Interviewer: How does a small protein grip a surface that mixes an open strand edge, greasy side chains and scattered charges?

Designer: It has to satisfy backbone hydrogen bonds and cover nonpolar surface without stranding polar groups. Here a 91-residue minibinder faces a DUF5675 domain-containing protein from Cyanobacteriota. Every structure and binding outcome we discuss is computed, not measured.

Interviewer: The target sequence is: MAESEGYGCTIANVTVHNKHNSFLLDEGQMRRIQDEISVSTDLVPGSYIVRIKDGVFNYRGSTVHPGEPLVLLWIYGGKVINQKTNVPVAATWSTLNGYNETLNLDVIEPCKLCAFFIDTHLVDNDGEVTLSVVKL

The starting binder is: GQKIYIDLDGFDNLIDLLNELDVKEKDIEDDEETGIRTITIRYPGGKLLIIRQRRPEESKRSERTRKLLLRFLVYILKNIDEIFEFLKKNQ

A model of the two together, with the target as the first chain:
Amino acid sequence: MAESEGYGCTIANVTVHNKHNSFLLDEGQMRRIQDEISVSTDLVPGSYIVRIKDGVFNYRGSTVHPGEPLVLLWIYGGKVINQKTNVPVAATWSTLNGYNETLNLDVIEPCKLCAFFIDTHLVDNDGEVTLSVVKL
Amino acid sequence: GQKIYIDLDGFDNLIDLLNELDVKEKDIEDDEETGIRTITIRYPGGKLLIIRQRRPEESKRSERTRKLLLRFLVYILKNIDEIFEFLKKNQ
Repeated sequence: MAESEGYGCTIANVTVHNKHNSFLLDEGQMRRIQDEISVSTDLVPGSYIVRIKDGVFNYRGSTVHPGEPLVLLWIYGGKVINQKTNVPVAATWSTLNGYNETLNLDVIEPCKLCAFFIDTHLVDNDGEVTLSVVKL
Repeated sequence: GQKIYIDLDGFDNLIDLLNELDVKEKDIEDDEETGIRTITIRYPGGKLLIIRQRRPEESKRSERTRKLLLRFLVYILKNIDEIFEFLKKNQ
């Protein structure tokens, strides 16, 4: 459903679960992010706003630590510009927080946005975040 | 050359880390108005890894999350040749 609030249409709501979509930090597994671990969407050329719509991520299932609205993004496969830097790059890793942050992108060549978490031990993880990806 | 941008919030002591990892071909630029530090690491063939460091005190991350992100950065640095190769094949 397109957002009725402004100048763009929502093209994806991406839910990232901290057990199913977490990259386990282990040597030799970095290449699995795009193929097995992340939740991804394709971006055609254009301008985008990406933000955490809702949710939090909990490490180790600790009941005494509040969850964090955080996700990692791997954006690759084509040329992109983060509007904060105006530097065209072939790829970027970015954190995105759900407190007050947006990621504003100019996609110059078709690319893939992969969303994931990282952890060293996944058994106790819980929670999820949902990303809103809006094309302007 | 290929450029990879790292915009991960919450890093501490990146210069010390890079020195411990024997990363020698780096340039550091500080923007005094914003407090943002940019570290550009140069690899053979004109490849660049560009790290944007936000001030640690502006991070809303828990200490556990900051340490985890730092370990992820170490993983990237140790596997950077494979990552550049992956990007070459997936353009």

Each candidate mutates the template, the best binder so far. In the binder's first strand, Y5 touches target T85, V89 and T92. What is the expected affinity change for Y5I?

Designer: A predicted decrease, so the template stays. Isoleucine keeps the backbone pairing but lies against target V87 and V89. Losing the ring's coverage may matter, though the contacts don't settle it.

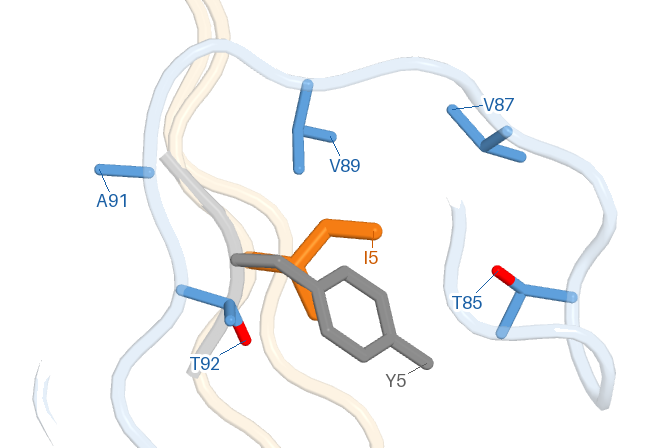
Y5I near target T85, V89 and T92, with the old side chain gray, the new one orange and target residues blue. In every panel, a dashed line is a polar contact in that particular model; the description keeps to bonds found in a majority of the models.

Interviewer: Consider I4M+Y5I+L8F+Q91N. Binder I4 touches target A91 and W93, loop residue L8 meets target W93, S94 and T95, and terminal Q91 grazes the surface. Would this hurt the grip?

Designer: No, predicted binding improves greatly, and this becomes the template. Methionine also reaches target W74, while phenylalanine keeps leucine's partners. Fuller nonpolar packing plausibly helps, but no single mutation can take credit, and Y5I alone was unfavorable.

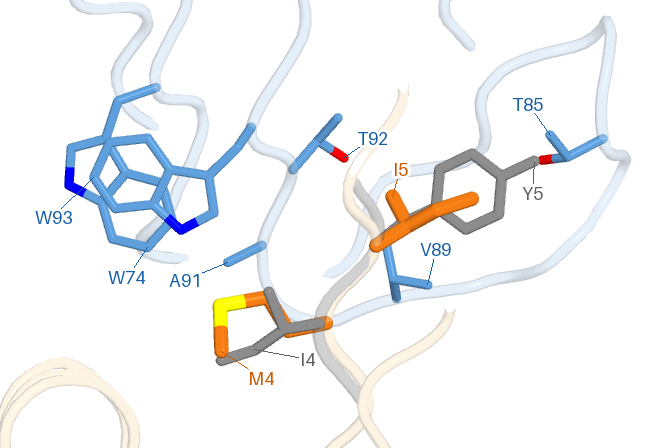
Y5I and I4M near target W74, V89, A91 and W93.

Interviewer: Binder loop residue R61 forms a salt bridge with target E68 and touches L70. Could you tell me whether R61L is likely to hurt?

Designer: It should actually help, and it joins the template. Leucine keeps the target L70 contact, and binder D9 gains a hydrogen bond to target N97. A nonpolar neighbor may suit that leucine, while an exposed salt bridge can be worth little.

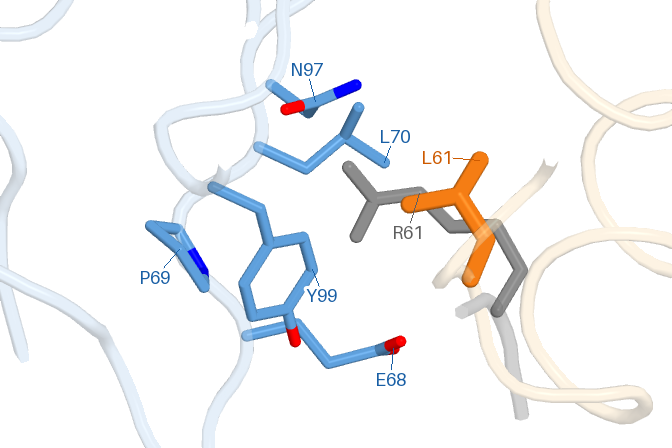
R61L near target E68, L70 and N97.

Interviewer: Take R54Y+L69F+F72I+F86L. Binder R54 pairs with target E101. On the binder's second helix, L69 touches target L72 and T95, F72 fills a pocket including target F23, W93 and F116, and F86 meets target Q34, W74 and Y76. Estimate the effect.

Designer: It likely impairs binding severely. Isoleucine retains only target L72 and I118, position 86 leaves its aromatic partners, and the salt bridge disappears. The underfilled pocket is a plausible cause, though not isolated.

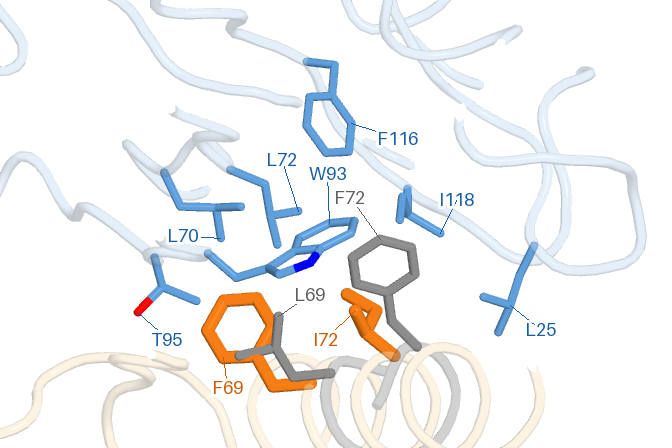
F72I and L69F near target L72, W93, F116 and I118.

Interviewer: Binder K3 lies against target V89 and pairs backbones with A90. What change is expected for K3F?

Designer: None to speak of, so it isn't kept. Both contacts persist, suggesting the backbone matters more here than the side chain.

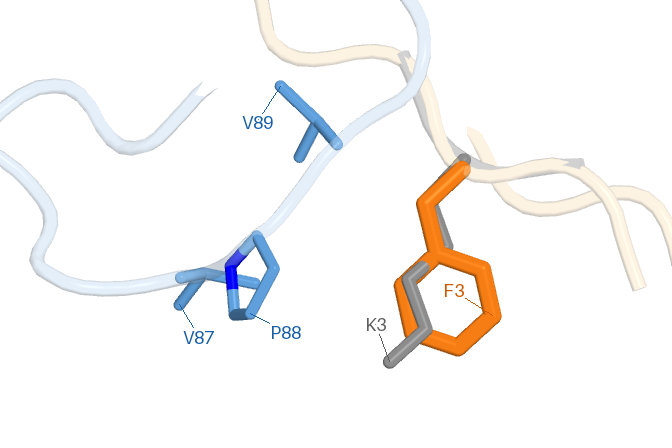
K3F near target V87, P88 and V89.

Interviewer: Binder F8 covers target W93, S94 and T95. Would F8H loosen the grip?

Designer: Yes, predicted binding weakens sharply. Histidine retains only target T95. Its smaller, more polar ring probably covers the tryptophan's surroundings poorly.

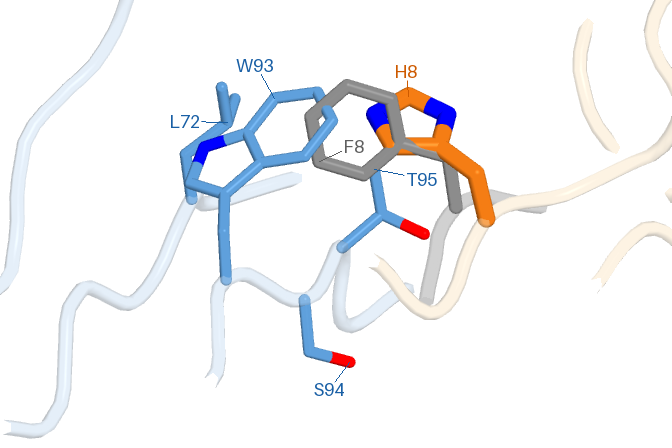
F8H near target W93, S94 and T95.

Interviewer: On the second helix, binder L68 touches target L25, I118 and D119. Is L68I likely to hurt?

Designer: No, the interaction probably stays the same, and we keep leucine. Isoleucine holds only target I118, so the other contacts seem dispensable.

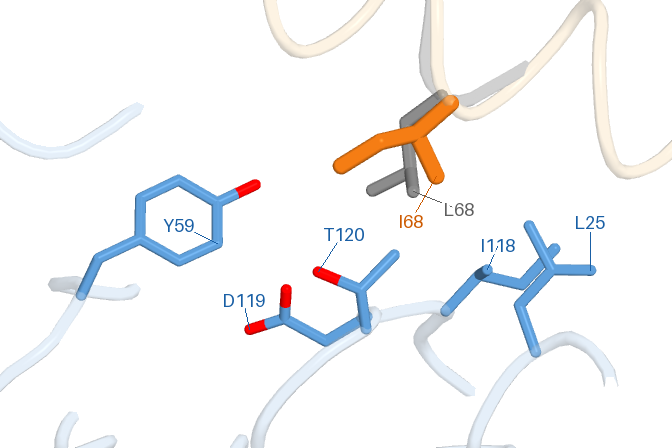
L68I near target L25, I118 and D119.

Interviewer: Now F8I+D16E+K26D+Y75V. Binder F8 covers the target's strand, and D16 and K26 make no steady contact. Helix residue Y75 touches target F23, L25 and M30 and hydrogen-bonds to the G28 backbone. Your estimate?

Designer: Binding is likely much impaired. Isoleucine, like histidine, keeps only target T95, while valine loses target F23 and the hydrogen bond. Either ring's removal could be responsible.

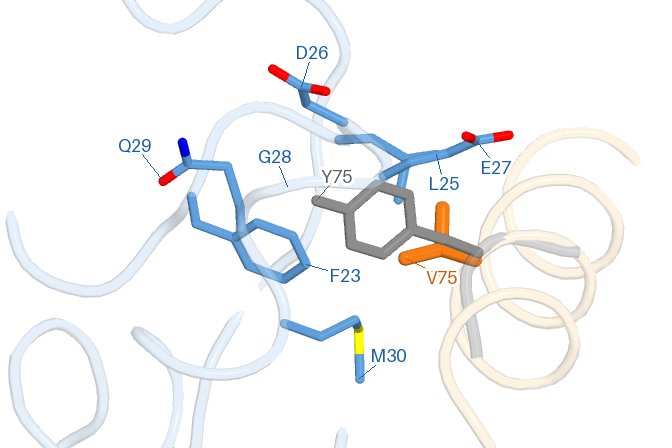
Y75V near target F23, L25, G28 and M30.

Interviewer: Late in that helix, binder L87 nestles against target W74, Y76 and A91. What affinity change do you expect from L87Y?

Designer: A large predicted decrease. Tyrosine adds a hydrogen bond to target W74 and reaches W93, but binder M4 loses its contact with that W74. The bulkier ring may crowd an already filled space.

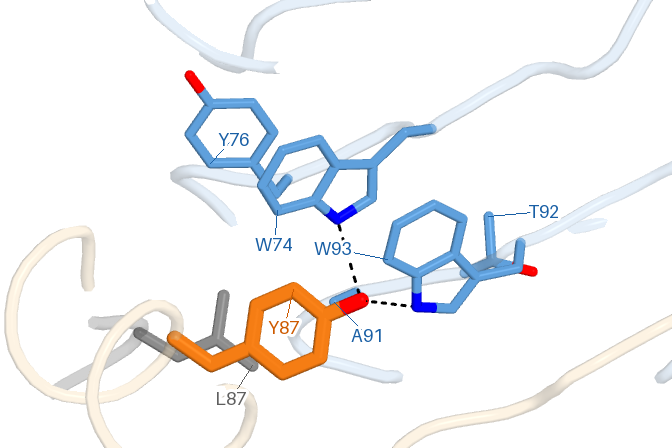
L87Y near target W74, Y76, A91 and W93.

Interviewer: Next is L61Y+R64E+L68K+N90S. Binder L61 touches target L70, R64 forms a salt bridge with target D119, L68 lies against target I118, and N90 meets target Y76. Would the grip suffer?

Designer: Yes, severely, in the prediction. Tyrosine reaches target N97 and Y99, and serine keeps its partner. Glutamate gives up the salt bridge, which lysine takes over while leaving target I118. Charge reversal and lost nonpolar contact could both contribute.

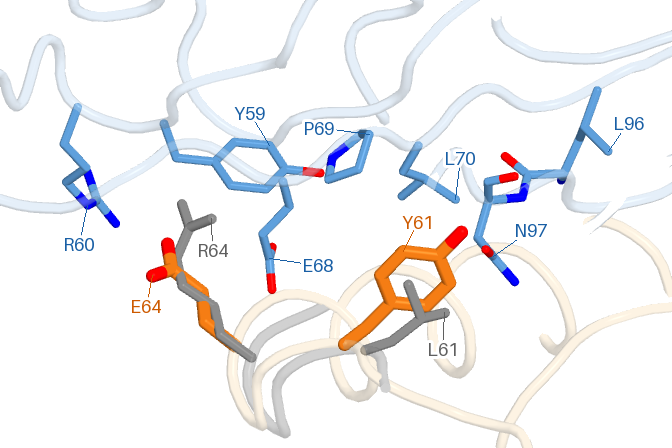
L61Y and R64E near target Y59, L70 and N97.

Interviewer: Consider K3R+I5F+K60R+N91Q. Binder K3 and I5 lie along target V89, loop residue K60 touches target Y99, and N91 hydrogen-bonds to the backbone of target G77 and G78. Is this likely to hurt?

Designer: Predicted binding is about the same, so the template stands. The arginines keep the lysines' contacts, phenylalanine reaches target T85 and T92, and glutamine loses the hydrogen bonds. These positions may be tolerant, or the effects may cancel.

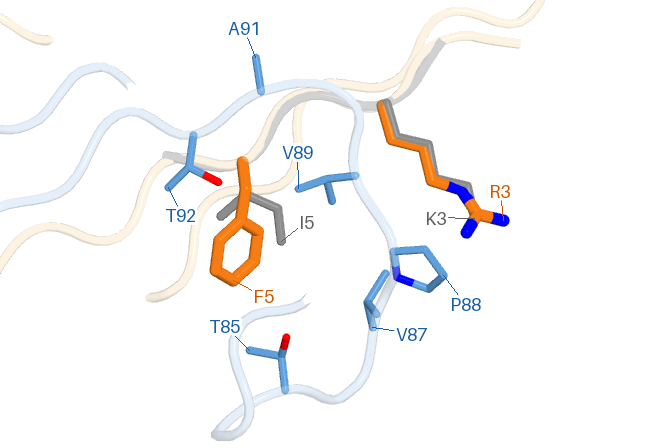
I5F and K3R near target T85, V89 and T92.

Interviewer: Binder K60 rests on target Y99. Does K60N improve, impair or maintain binding?

Designer: It likely maintains it, and isn't adopted. Asparagine swaps that contact for a hydrogen bond to target N97, apparently an even trade.

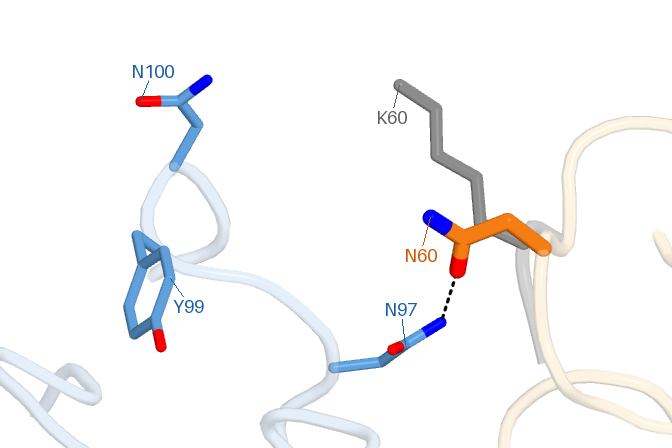
K60N near target N97 and Y99.

Interviewer: Binder loop residue R54 pairs with target E101 but sits near the like-charged K84. What do you expect from R54N?

Designer: No real change in predicted affinity, so arginine stays. Asparagine makes no steady contact, and binder D7 gains a salt bridge with target K84. Lost attraction may be offset by that gain and relieved repulsion.

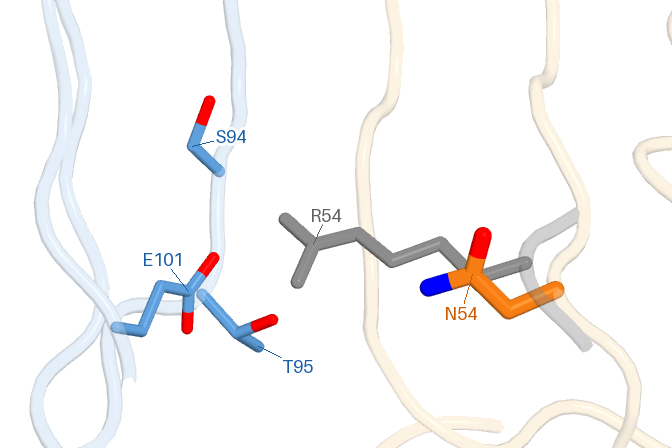
R54N near target S94, T95 and E101.

Interviewer: Take M4L+D7N+L69V+F72Y. Binder M4 touches target W74 and W93, strand residue D7 hydrogen-bonds to target N82, L69 meets target L72 and T95, and F72 occupies the pocket. Would this hurt the grip?

Designer: Yes, modelled binding is far weaker. Leucine keeps methionine's partners, asparagine shifts to target T92, valine loses target L72, and tyrosine loses target M30 and I33. A hydroxyl may sit badly in that greasy pocket, but the blame can't be separated.

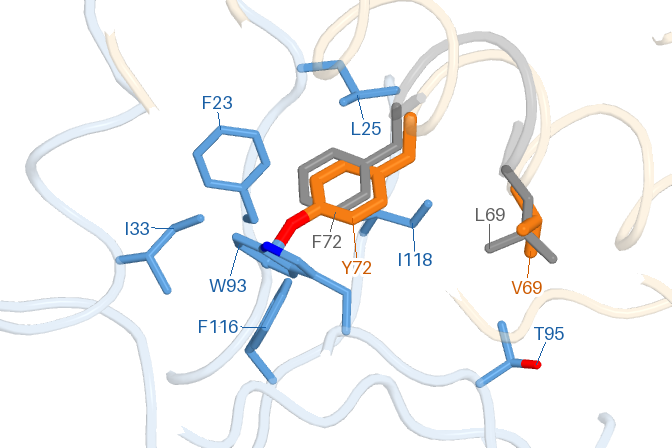
F72Y and L69V near target F23, I33, W93 and F116.

Interviewer: Is K3L+R64Y+F72K+F86Q likely to hurt? Binder K3 touches target V89, R64 pairs with target D119, F72 fills the pocket, and F86 meets target W74 and Y76.

Designer: Yes, it likely hurts badly. Leucine preserves position 3's contacts, but the salt bridge goes, lysine holds only target I118, and glutamine moves to target R31. Putting polar groups in place of both rings probably costs much of the nonpolar burial.

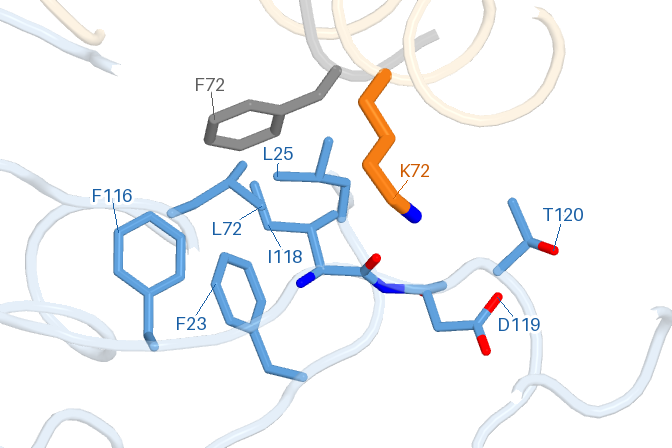
F72K near target F23, L72, F116 and I118.

Interviewer: Binder I5 touches target V87 and V89. Estimate the effect of I5V.

Designer: It likely maintains binding, and isoleucine stays. Valine loses target V87 but keeps V89 and the backbone pairing, which seems sufficient in this template.

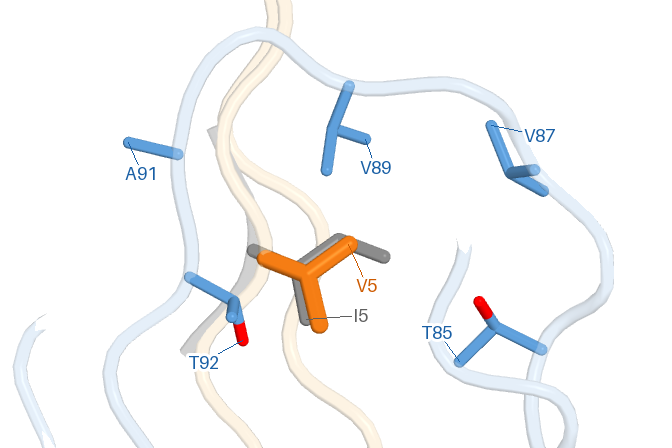
I5V near target T85, V87 and V89.

Interviewer: Which design comes out best?

Designer: The one carrying I4M+Y5I+L8F+R61L+Q91N, with a confidently modelled interface and far better predicted binding than the start.

Its sequence is: GQKMIIDFDGFDNLIDLLNELDVKEKDIEDDEETGIRTITIRYPGGKLLIIRQRRPEESKLSERTRKLLLRFLVYILKNIDEIFEFLKKNN

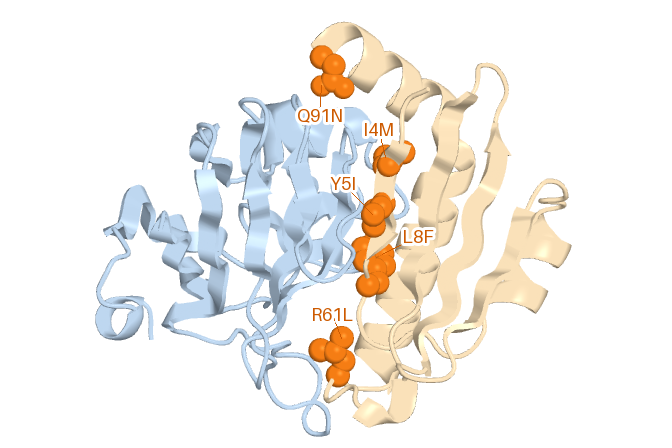
The final complex, with the target pale blue, the binder pale orange and side chains that differ from the start as orange spheres.

Interviewer: What does this target want from a binder?

Designer: The predictions favor a strand paired along target A90 to T95, beside a helix that covers the nonpolar surface. On the binder, they favor phenylalanine at 8 against target W93, leucine at 61 beside target L70, and leucine at 87 near target W74, alongside methionine at 4.

They also favor keeping binder F72 in its pocket, the rings of Y75 and F86, and R64 opposite target D119, although those were changed only in combinations. Binder positions 3, 54 and 60 look tolerant, position 5 accepts several nonpolar residues in the improved template, and 68 accepts isoleucine.

The predictions argue against histidine at binder position 8, tyrosine at 87, and smaller or more polar residues at 72. An added hydrogen bond or salt bridge is no guarantee of tighter predicted binding, and a close nonpolar fit appears to matter more.